# Designing a Minibinder Against an HK97 gp10 Family Phage Protein

The target is an HK97 gp10 family phage protein from Coprobacillaceae, and the sequence used here may be a single domain of it. The binder is a minibinder of 77 residues. Every structure and every effect on binding described here is computed by a structure prediction model, not measured, so whether any design really binds is unknown.

Target sequence: MSLNGANELFRTLRAIDAVLENPEQVLGKAAETIRGGCVLECPVNDGELRNKGIKTRVEGDKGYVYTTLPYAQYVEFGTGRKGAADHAGISPYVHPSYTMEPWWIPEDKLSESAIKHYHWVVIEVDGKRYYRSDGQPAQPFMYQGAKKTEKKAVKDAGILISQLIEKD

Starting design: MEEENFLIDDFEVDEDGNLVISLIDGLSSPNVDEEQMRRFIREIISPLHGIDEFSEEAEELLEEVVEELKKRREERQ

Folding the sequences together gives this model.
Amino acid sequence: MSLNGANELFRTLRAIDAVLENPEQVLGKAAETIRGGCVLECPVNDGELRNKGIKTRVEGDKGYVYTTLPYAQYVEFGTGRKGAADHAGISPYVHPSYTMEPWWIPEDKLSESAIKHYHWVVIEVDGKRYYRSDGQPAQPFMYQGAKKTEKKAVKDAGILISQLIEKD
Amino acid sequence: MEEENFLIDDFEVDEDGNLVISLIDGLSSPNVDEEQMRRFIREIISPLHGIDEFSEEAEELLEEVVEELKKRREERQ
């Protein structure tokens, strides 16, 4: 070990003290970086809605990144037969159950945009049109956003820790 | 698959259907194991010292730091 190895040890011990004294600040910084990753991966087109709908919280020694976006769980894990067939990248902590039976959506429950954008199987019964849904594949924006930014979040926390060390 | 459990502690869907990611840091949580501590400390040190990789000698010192961290966590909690 060079002389730099001893200096690394002492700075690391100071960083440990800083984390133990200020756990909420460090977790808060890491959580905000993770939140940014989730926002970037979020498939919602409205940027203001994405940014406001993904939030952070710190309670003691735990940080949280969470969403209140409507239907977020269906986007994250996918639904139906399509979700069952295509859910690569979802969290290993969750094991969704998928409905394998298709369901039929009356035309008046769909927007014009949805009808135009998707290639639906359509039936007509007594002059009413019904559209078949097999669900949607997973778009795991929360888990993948978090995984993609996890290392950056630790580095951002490390920068905060170095600032805390300098105050001493 | 046992990939990195670096910050992400859990992922759940709450009662209202919200997605919640739980985070711990590698130093302060009572449930963090030695490998998580090592990974977290390496990531802290990288920006502090401009070090991308640890030497073998620095890895030996890292083991000493992990033992000291465990001791300090117990003393403060």

In its predicted pose, the starting design touches the target in three ways. Near its start, a loop (F6, L7, I8) runs along the target's helix around E150. Next come two strands. The second, from N18 to L23, pairs backbone to backbone with the target's strand at G63, V65 and T67, while F11 on the first reaches a pocket lined by the target's E76, F77, Y93, M142 and Y143. Last, two binder helices lie near the target's first helix, where the binder's R72 and R76 form salt bridges with the target's D17 and E21.

Each mutant below is compared with the working design, the best one so far.

## 1. F11Y

Q: F11 sits on the binder's first strand. What does a tyrosine do there?

A: The mutation is tolerated, with predicted affinity about level, and the working design stays as it is. F11 lies among the target's E76, F77, S91, Y93, M142 and Y143. Y11 keeps much of that company, adds a hydrogen bond to E76 and loses touch with Y93 and M142. Probably the aromatic ring matters more here than the added hydroxyl.

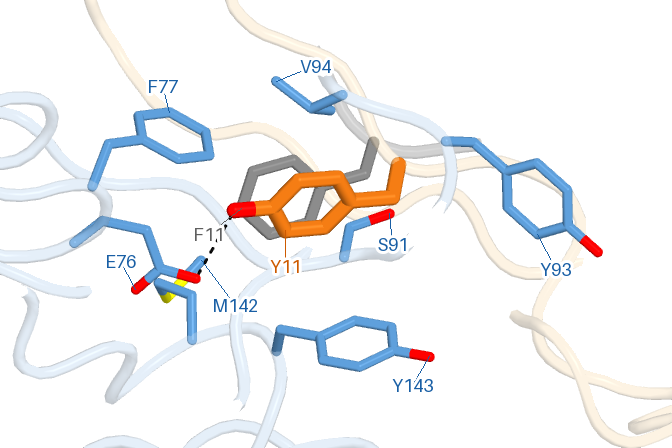
Close-up of F11Y, with the old side chain in gray, the new one in orange and the target's E76, F77, S91, Y93, V94, M142 and Y143 in blue. Dashes in these pictures mark polar contacts in a single prediction; the description keeps to bonds found in a majority of the models.

## 2. L19Y

Q: L19 is in the middle of the second strand. Can this position take a much larger side chain, tyrosine?

A: It can, according to the calculation: the mutant is predicted to bind about as well as the working design, which is kept. The backbone pairing with the target's T67 survives, as does contact with E76, F77 and M142, though A72 and Q73 are no longer touched. A large, partly greasy ring seems able to stand in for leucine.

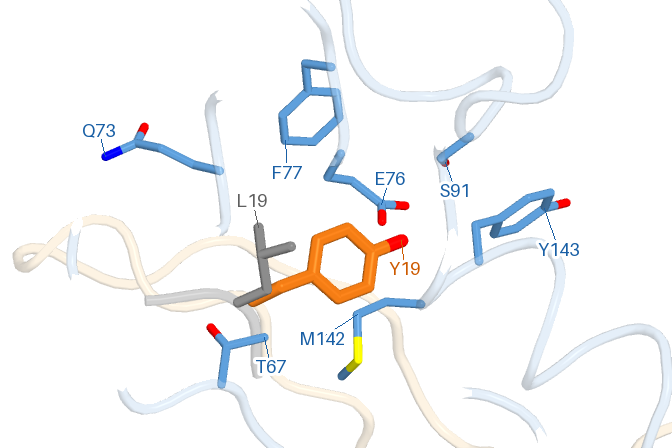
Close-up of L19Y, with the target's T67, Q73, E76, F77, S91, M142 and Y143.

## 3. R76Y

Q: R76 lies near the end of the binder's second helix. What if its positive charge gives way to a tyrosine ring?

A: Little changes in predicted binding, and the working design is unchanged. R76 forms a salt bridge with the target's E21 and rests on L20. Y76 has no charge to offer E21 and only grazes L20. Since losing the salt bridge costs nothing clear, this pairing probably adds little to the prediction.

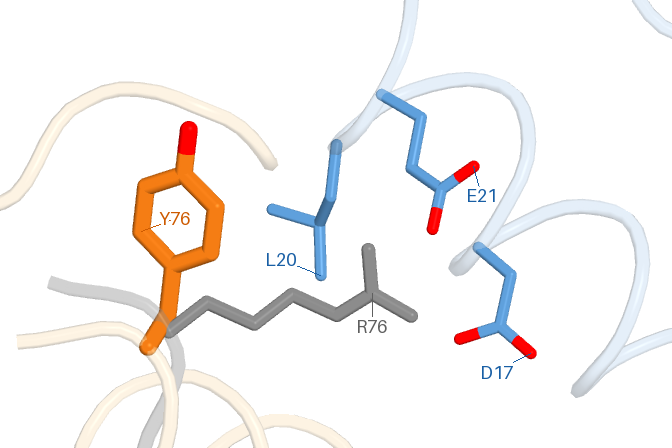
Close-up of R76Y, with the target's D17, L20 and E21.

## 4. L23S

Q: L23 closes the second strand. How does the small, polar serine fare in its place?

A: The mutant is predicted to bind more weakly, so the working design stands. L23 covers the target's A31 and G63 and pairs with G63 through its backbone. With S23, the model no longer places this residue with confidence, so its new contacts can't be read. A likely reason is the loss of leucine's greasy bulk beside A31.

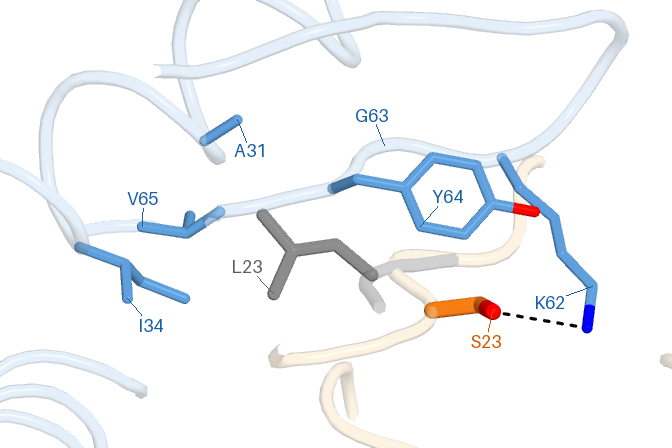
Close-up of L23S, with the target's A31, I34, K62, G63, Y64 and V65.

## 5. L23K

Q: At the same position, what about lysine, which is long but charged?

A: The predicted effect is again negative, and the working design is retained. As with serine, no trustworthy placement emerges for the new residue, so the contacts can't show what goes wrong. Lysine has length, which serine lacks, yet both are polar. That suggests position 23 needs a greasy side chain, not merely a long one.

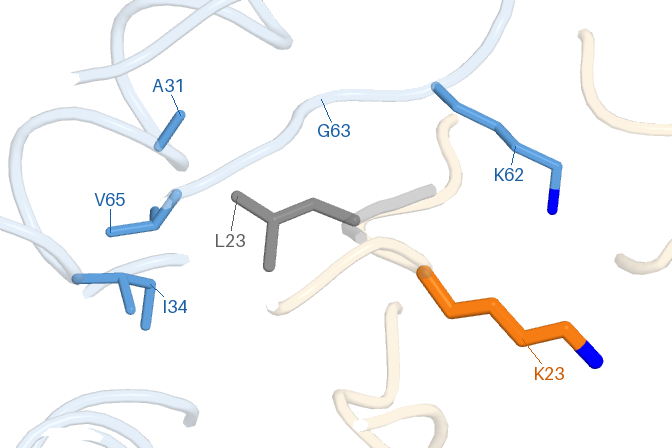
Close-up of L23K, with the target's A31, I34, K62, G63 and V65.

## 6. I24V

Q: I24 is in the loop just after the second strand. Does trimming it to valine matter?

A: Hardly: predicted affinity stays about the same, and so does the working design. I24 only brushes the target's L27 and D61, and V24 still brushes L27. The two side chains are alike in character and differ by one carbon, so a small change at a spot with so little contact would be expected to pass unnoticed.

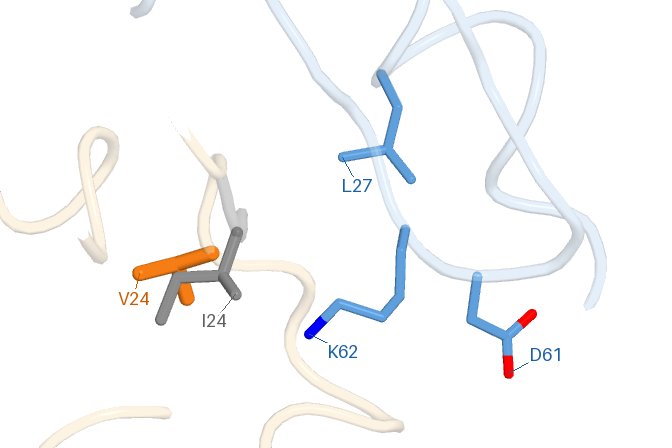
Close-up of I24V, with the target's L27, D61 and K62.

## 7. L7I

Q: L7 belongs to the binder's early loop. Is isoleucine, equally greasy but differently branched, a fair swap?

A: The calculation treats the two as near equals, so the working design carries on without the mutation. L7 leans on the target's A30, E150, A153 and V154, and its backbone hydrogen-bonds to E150. I7 keeps the backbone bond and the contact with E150 but loses the others. The retained backbone bond may help explain why the swap is tolerated.

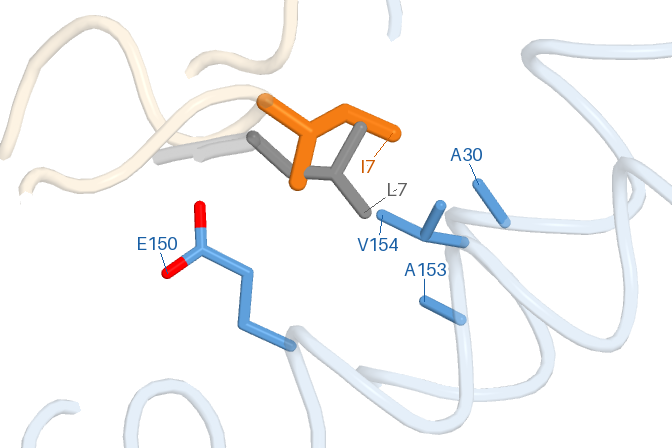
Close-up of L7I, with the target's A30, E150, A153 and V154.

## 8. F11S

Q: Back on the first strand, what happens if F11 becomes serine?

A: This mutation is predicted to be damaging, and the working design is kept. Of the target residues around F11, S11 reaches only Y143; E76, F77, S91, Y93 and M142 are all let go. Tyrosine was tolerated here, so the likely problem is the missing aromatic bulk, which a small polar side chain can't replace.

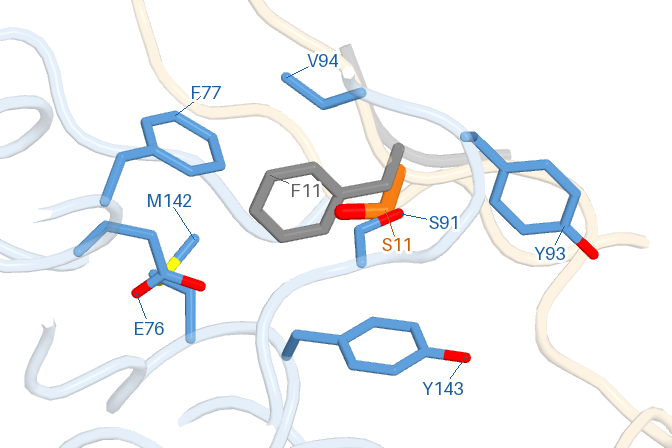
Close-up of F11S, with the target's E76, F77, S91, Y93, V94, M142 and Y143.

## 9. I8A

Q: How much does the early loop depend on I8? Alanine removes most of the side chain.

A: Not much, it seems: the mutant is predicted to bind about equally well, and the working design doesn't change. That is surprising, because I8 touches the target's A146, K147 and E150, and A8 holds on to none of them. The binder's D9 also gives up its salt bridge with K62 and ends up near the like-charged E150. The contacts don't explain why the prediction holds steady.

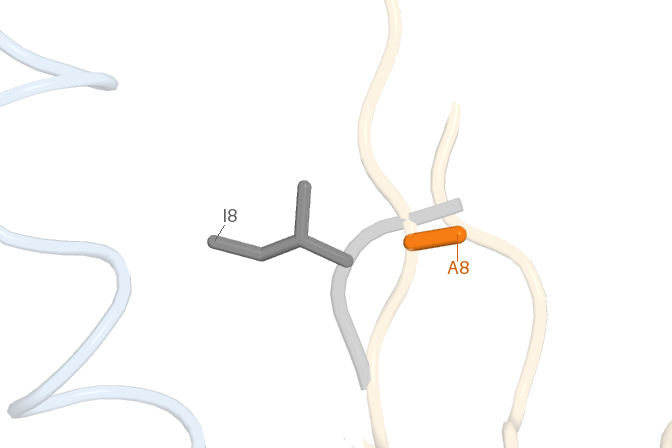
Close-up of I8A, with the old binder laid onto the new pose; no target residue is close enough to be drawn.

## 10. D25E

Q: D25 is in the loop after the second strand. What does one more carbon bring, with the same negative charge?

A: The mutant is predicted to bind more tightly, and D25E joins the working design. D25 only skims the target's V19 and L27, whereas E25 lies against K62. Glutamate's extra length probably lets its negative charge approach the positive lysine. Nearby, the backbones of the binder's G26 and S29 also gain hydrogen bonds to D61.

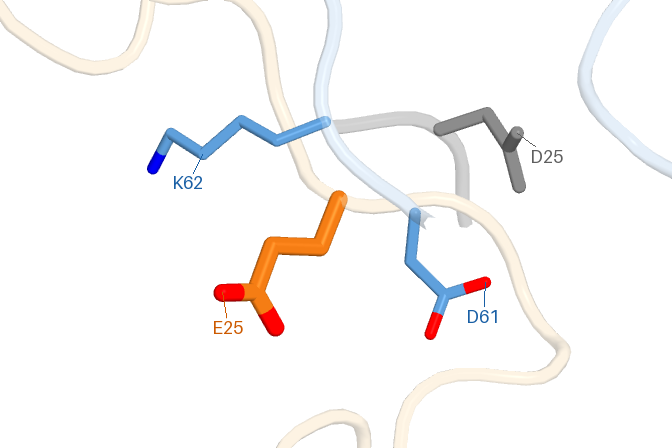
Close-up of D25E, with the old binder laid onto the new pose and the target's D61 and K62.

## 11. H49F

Q: With E25 in place, turn to H49 at the end of the binder's first helix. Is phenylalanine an improvement or a setback?

A: It is favored by the calculation, and the working design now carries both D25E and H49F. H49 touches the target's E8 and T12 and hydrogen-bonds to T12. F49 gives that up and settles against R11 and A15, while the binder's I51 moves onto E8. A greasy ring probably suits the surface near A15 better than the more polar histidine.

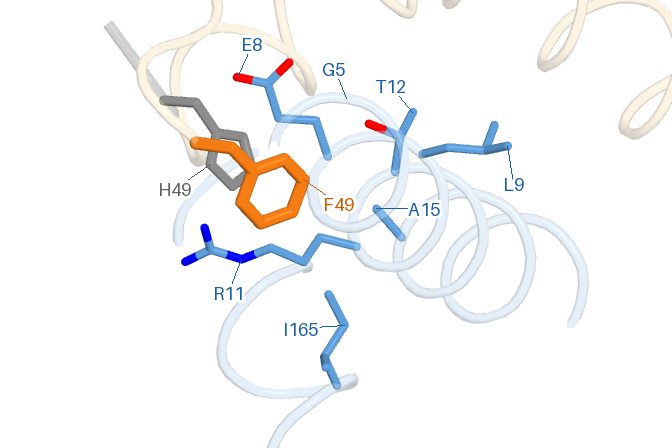
Close-up of H49F, with the target's G5, E8, L9, R11, T12, A15 and I165.

## 12. R72A

Q: R72 lies on the binder's second helix. Can its long charged side chain be cut back to alanine?

A: Predicted affinity falls by a large margin, and the working design stays put. R72 forms a salt bridge with the target's D17 and lies along L13; A72 does little more than skim D17. Losing the opposite charge is a likely cause. The whole pose also shifts, however, and N5 loses its bond to Y143, so the blame can't rest on one contact.

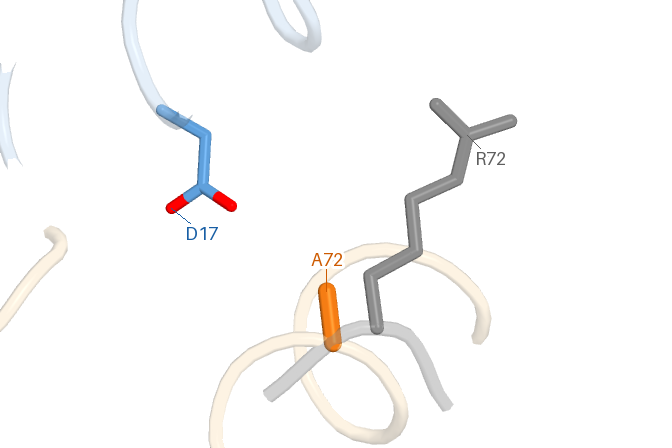
Close-up of R72A, with the old binder laid onto the new pose and the target's D17.

## 13. L69F

Q: One turn earlier on that helix is L69. Does a larger greasy side chain, phenylalanine, fit?

A: Poorly: the mutant is predicted to bind far more weakly, and the working design is kept. Yet F69 touches the same target residues as L69 did, I16 and L20. Elsewhere, the binder's I41 loses I16 and N5 loses its hydrogen bond to K147. The bulkier ring may crowd its surroundings, but the contacts don't settle the matter.

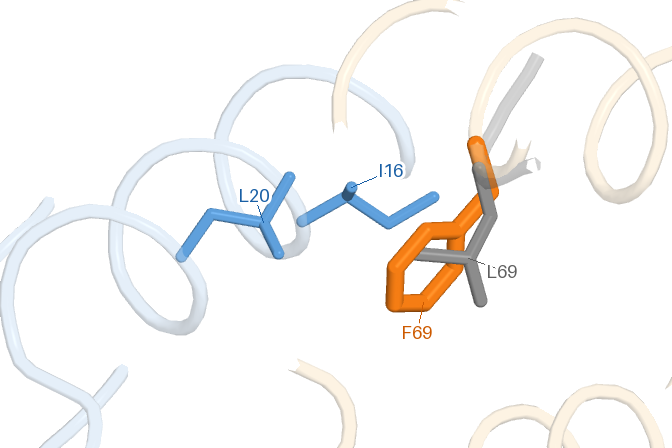
Close-up of L69F, with the target's I16 and L20.

## 14. S29D

Q: S29 follows the loop that holds E25. What if it gains a negative charge as aspartate?

A: The predicted effect is strongly negative, so the working design remains. S29 sits against the target's D61 and hydrogen-bonds to it through its backbone. D29 keeps the backbone bond but not the close packing. The likely reason is charge: an aspartate facing an aspartate should be repelled.

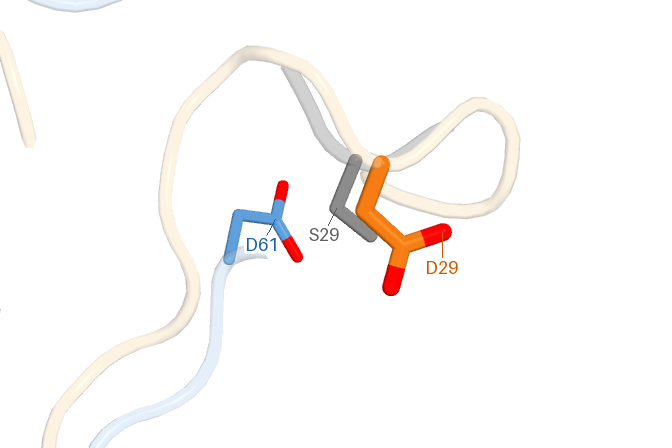
Close-up of S29D, with the target's D61.

## 15. I51N

Q: I51 is in the loop after the first helix. How does the polar asparagine do there?

A: It is disfavored by the calculation, and the working design goes on unchanged. I51 rests on the target's E8, while N51 makes no lasting contact. The neighboring F49 also loses its hold on A15, although the binder's S55 gains a hydrogen bond to E8. Greasy bulk probably serves this position better than a polar group.

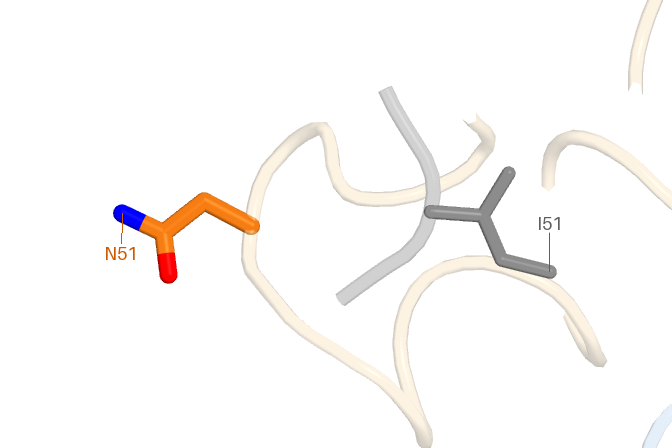
Close-up of I51N, with the old binder laid onto the new pose; no target residue is close enough to be drawn.

## 16. E25L

Q: Position 25 again: what if the glutamate becomes leucine, similar in size but uncharged?

A: Predicted binding is much weaker, and E25 stays in the working design. L25 swaps the target's K62 for a greasy patch of V19, V26 and L27. That new packing doesn't make up for the change, probably because the negative charge beside the lysine is gone. N5 also drops its hydrogen bonds to Y143 and K147, which may add to the loss.

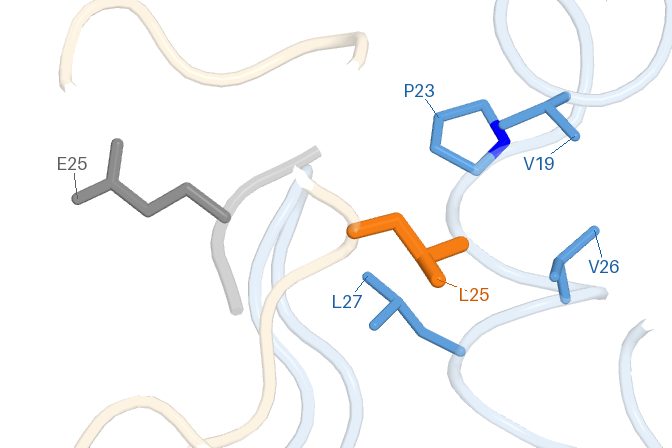
Close-up of E25L, with the old binder laid onto the new pose and the target's V19, P23, V26 and L27.

## 17. L27M

Q: L27 is another greasy loop residue. Is methionine, also greasy but more flexible, a safe substitute?

A: The calculation says no, and by a wide margin, so the working design is left alone. M27 still touches the target's V19, just as L27 did. Farther away, the binder's L23, I41 and I44 lose contacts with A30, I16 and A157. Why so mild a swap costs so much isn't clear from the contacts.

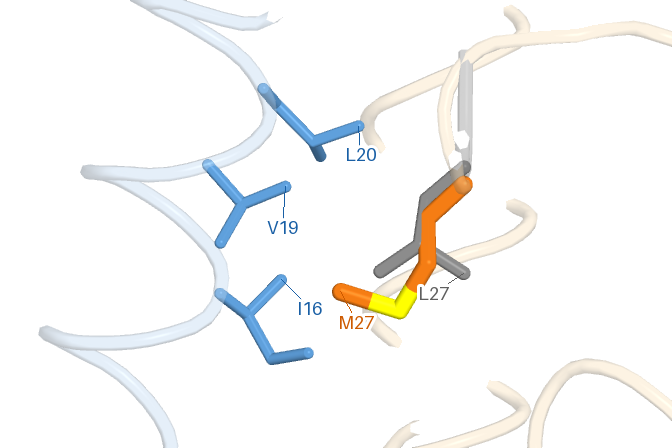
Close-up of L27M, with the target's I16, V19 and L20.

## 18. E68V

Q: E68 is on the second helix, beside L69. Would a greasy valine do better near the target's first helix?

A: No, the mutant is predicted to bind more weakly, and the working design holds. V68 touches the target's L13, as E68 does, and D9 even regains a salt bridge with K62. Against that, the binder's R72 no longer lies along L13 and I45 leaves I16. The contacts offer no firm explanation.

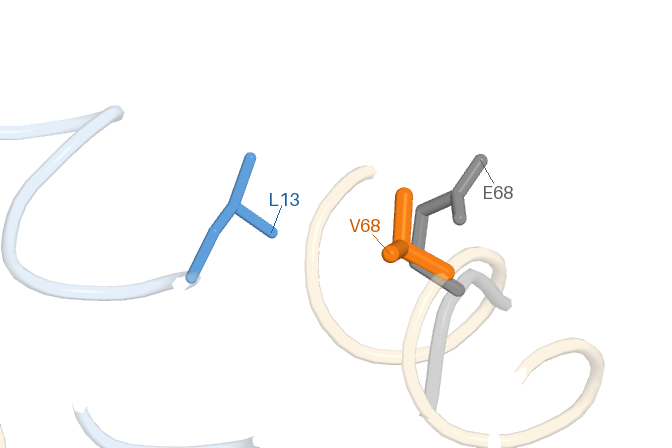
Close-up of E68V, with the target's L13.

## The final design

The best design overall is the starting one with D25E and H49F, and it is predicted to bind far more tightly than the start.

Final design: MEEENFLIDDFEVDEDGNLVISLIEGLSSPNVDEEQMRRFIREIISPLFGIDEFSEEAEELLEEVVEELKKRREERQ

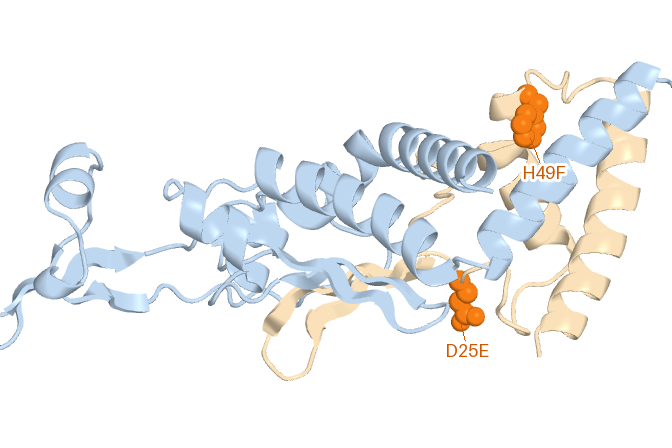
The whole final complex, with the target in pale blue, the binder in pale orange and the side chains that differ from the start, E25 and F49, as orange spheres.

## What this target wants from a binder

The predictions favor a binder that pairs a strand with the target's strand from G63 to T67 and lays its helices along the target's first helix. On the binder's strands, position 11 calls for an aromatic side chain in the pocket near the target's F77 and Y143: phenylalanine and tyrosine do equally well, and serine does not. Position 19 accepts leucine or tyrosine. Position 23 favors leucine, and both polar replacements are predicted to hurt.

Charge needs matching to its neighbor. Glutamate at 25 suits the target's K62 better than the shorter aspartate or the uncharged leucine. Arginine at 72 appears important opposite D17, though the pose shift in its mutant leaves some doubt. A negative charge at 29, beside D61, is best avoided. The salt bridge from position 76 to E21 seems dispensable.

Around the target's first helix, phenylalanine is favored over histidine at 49, and isoleucine over asparagine at 51. Leucine at 69 and 27 and glutamate at 68 are best left alone, even though the contacts don't fully say why. Positions 7, 8 and 24 tolerate the small changes tried, which makes them reasonable places to explore.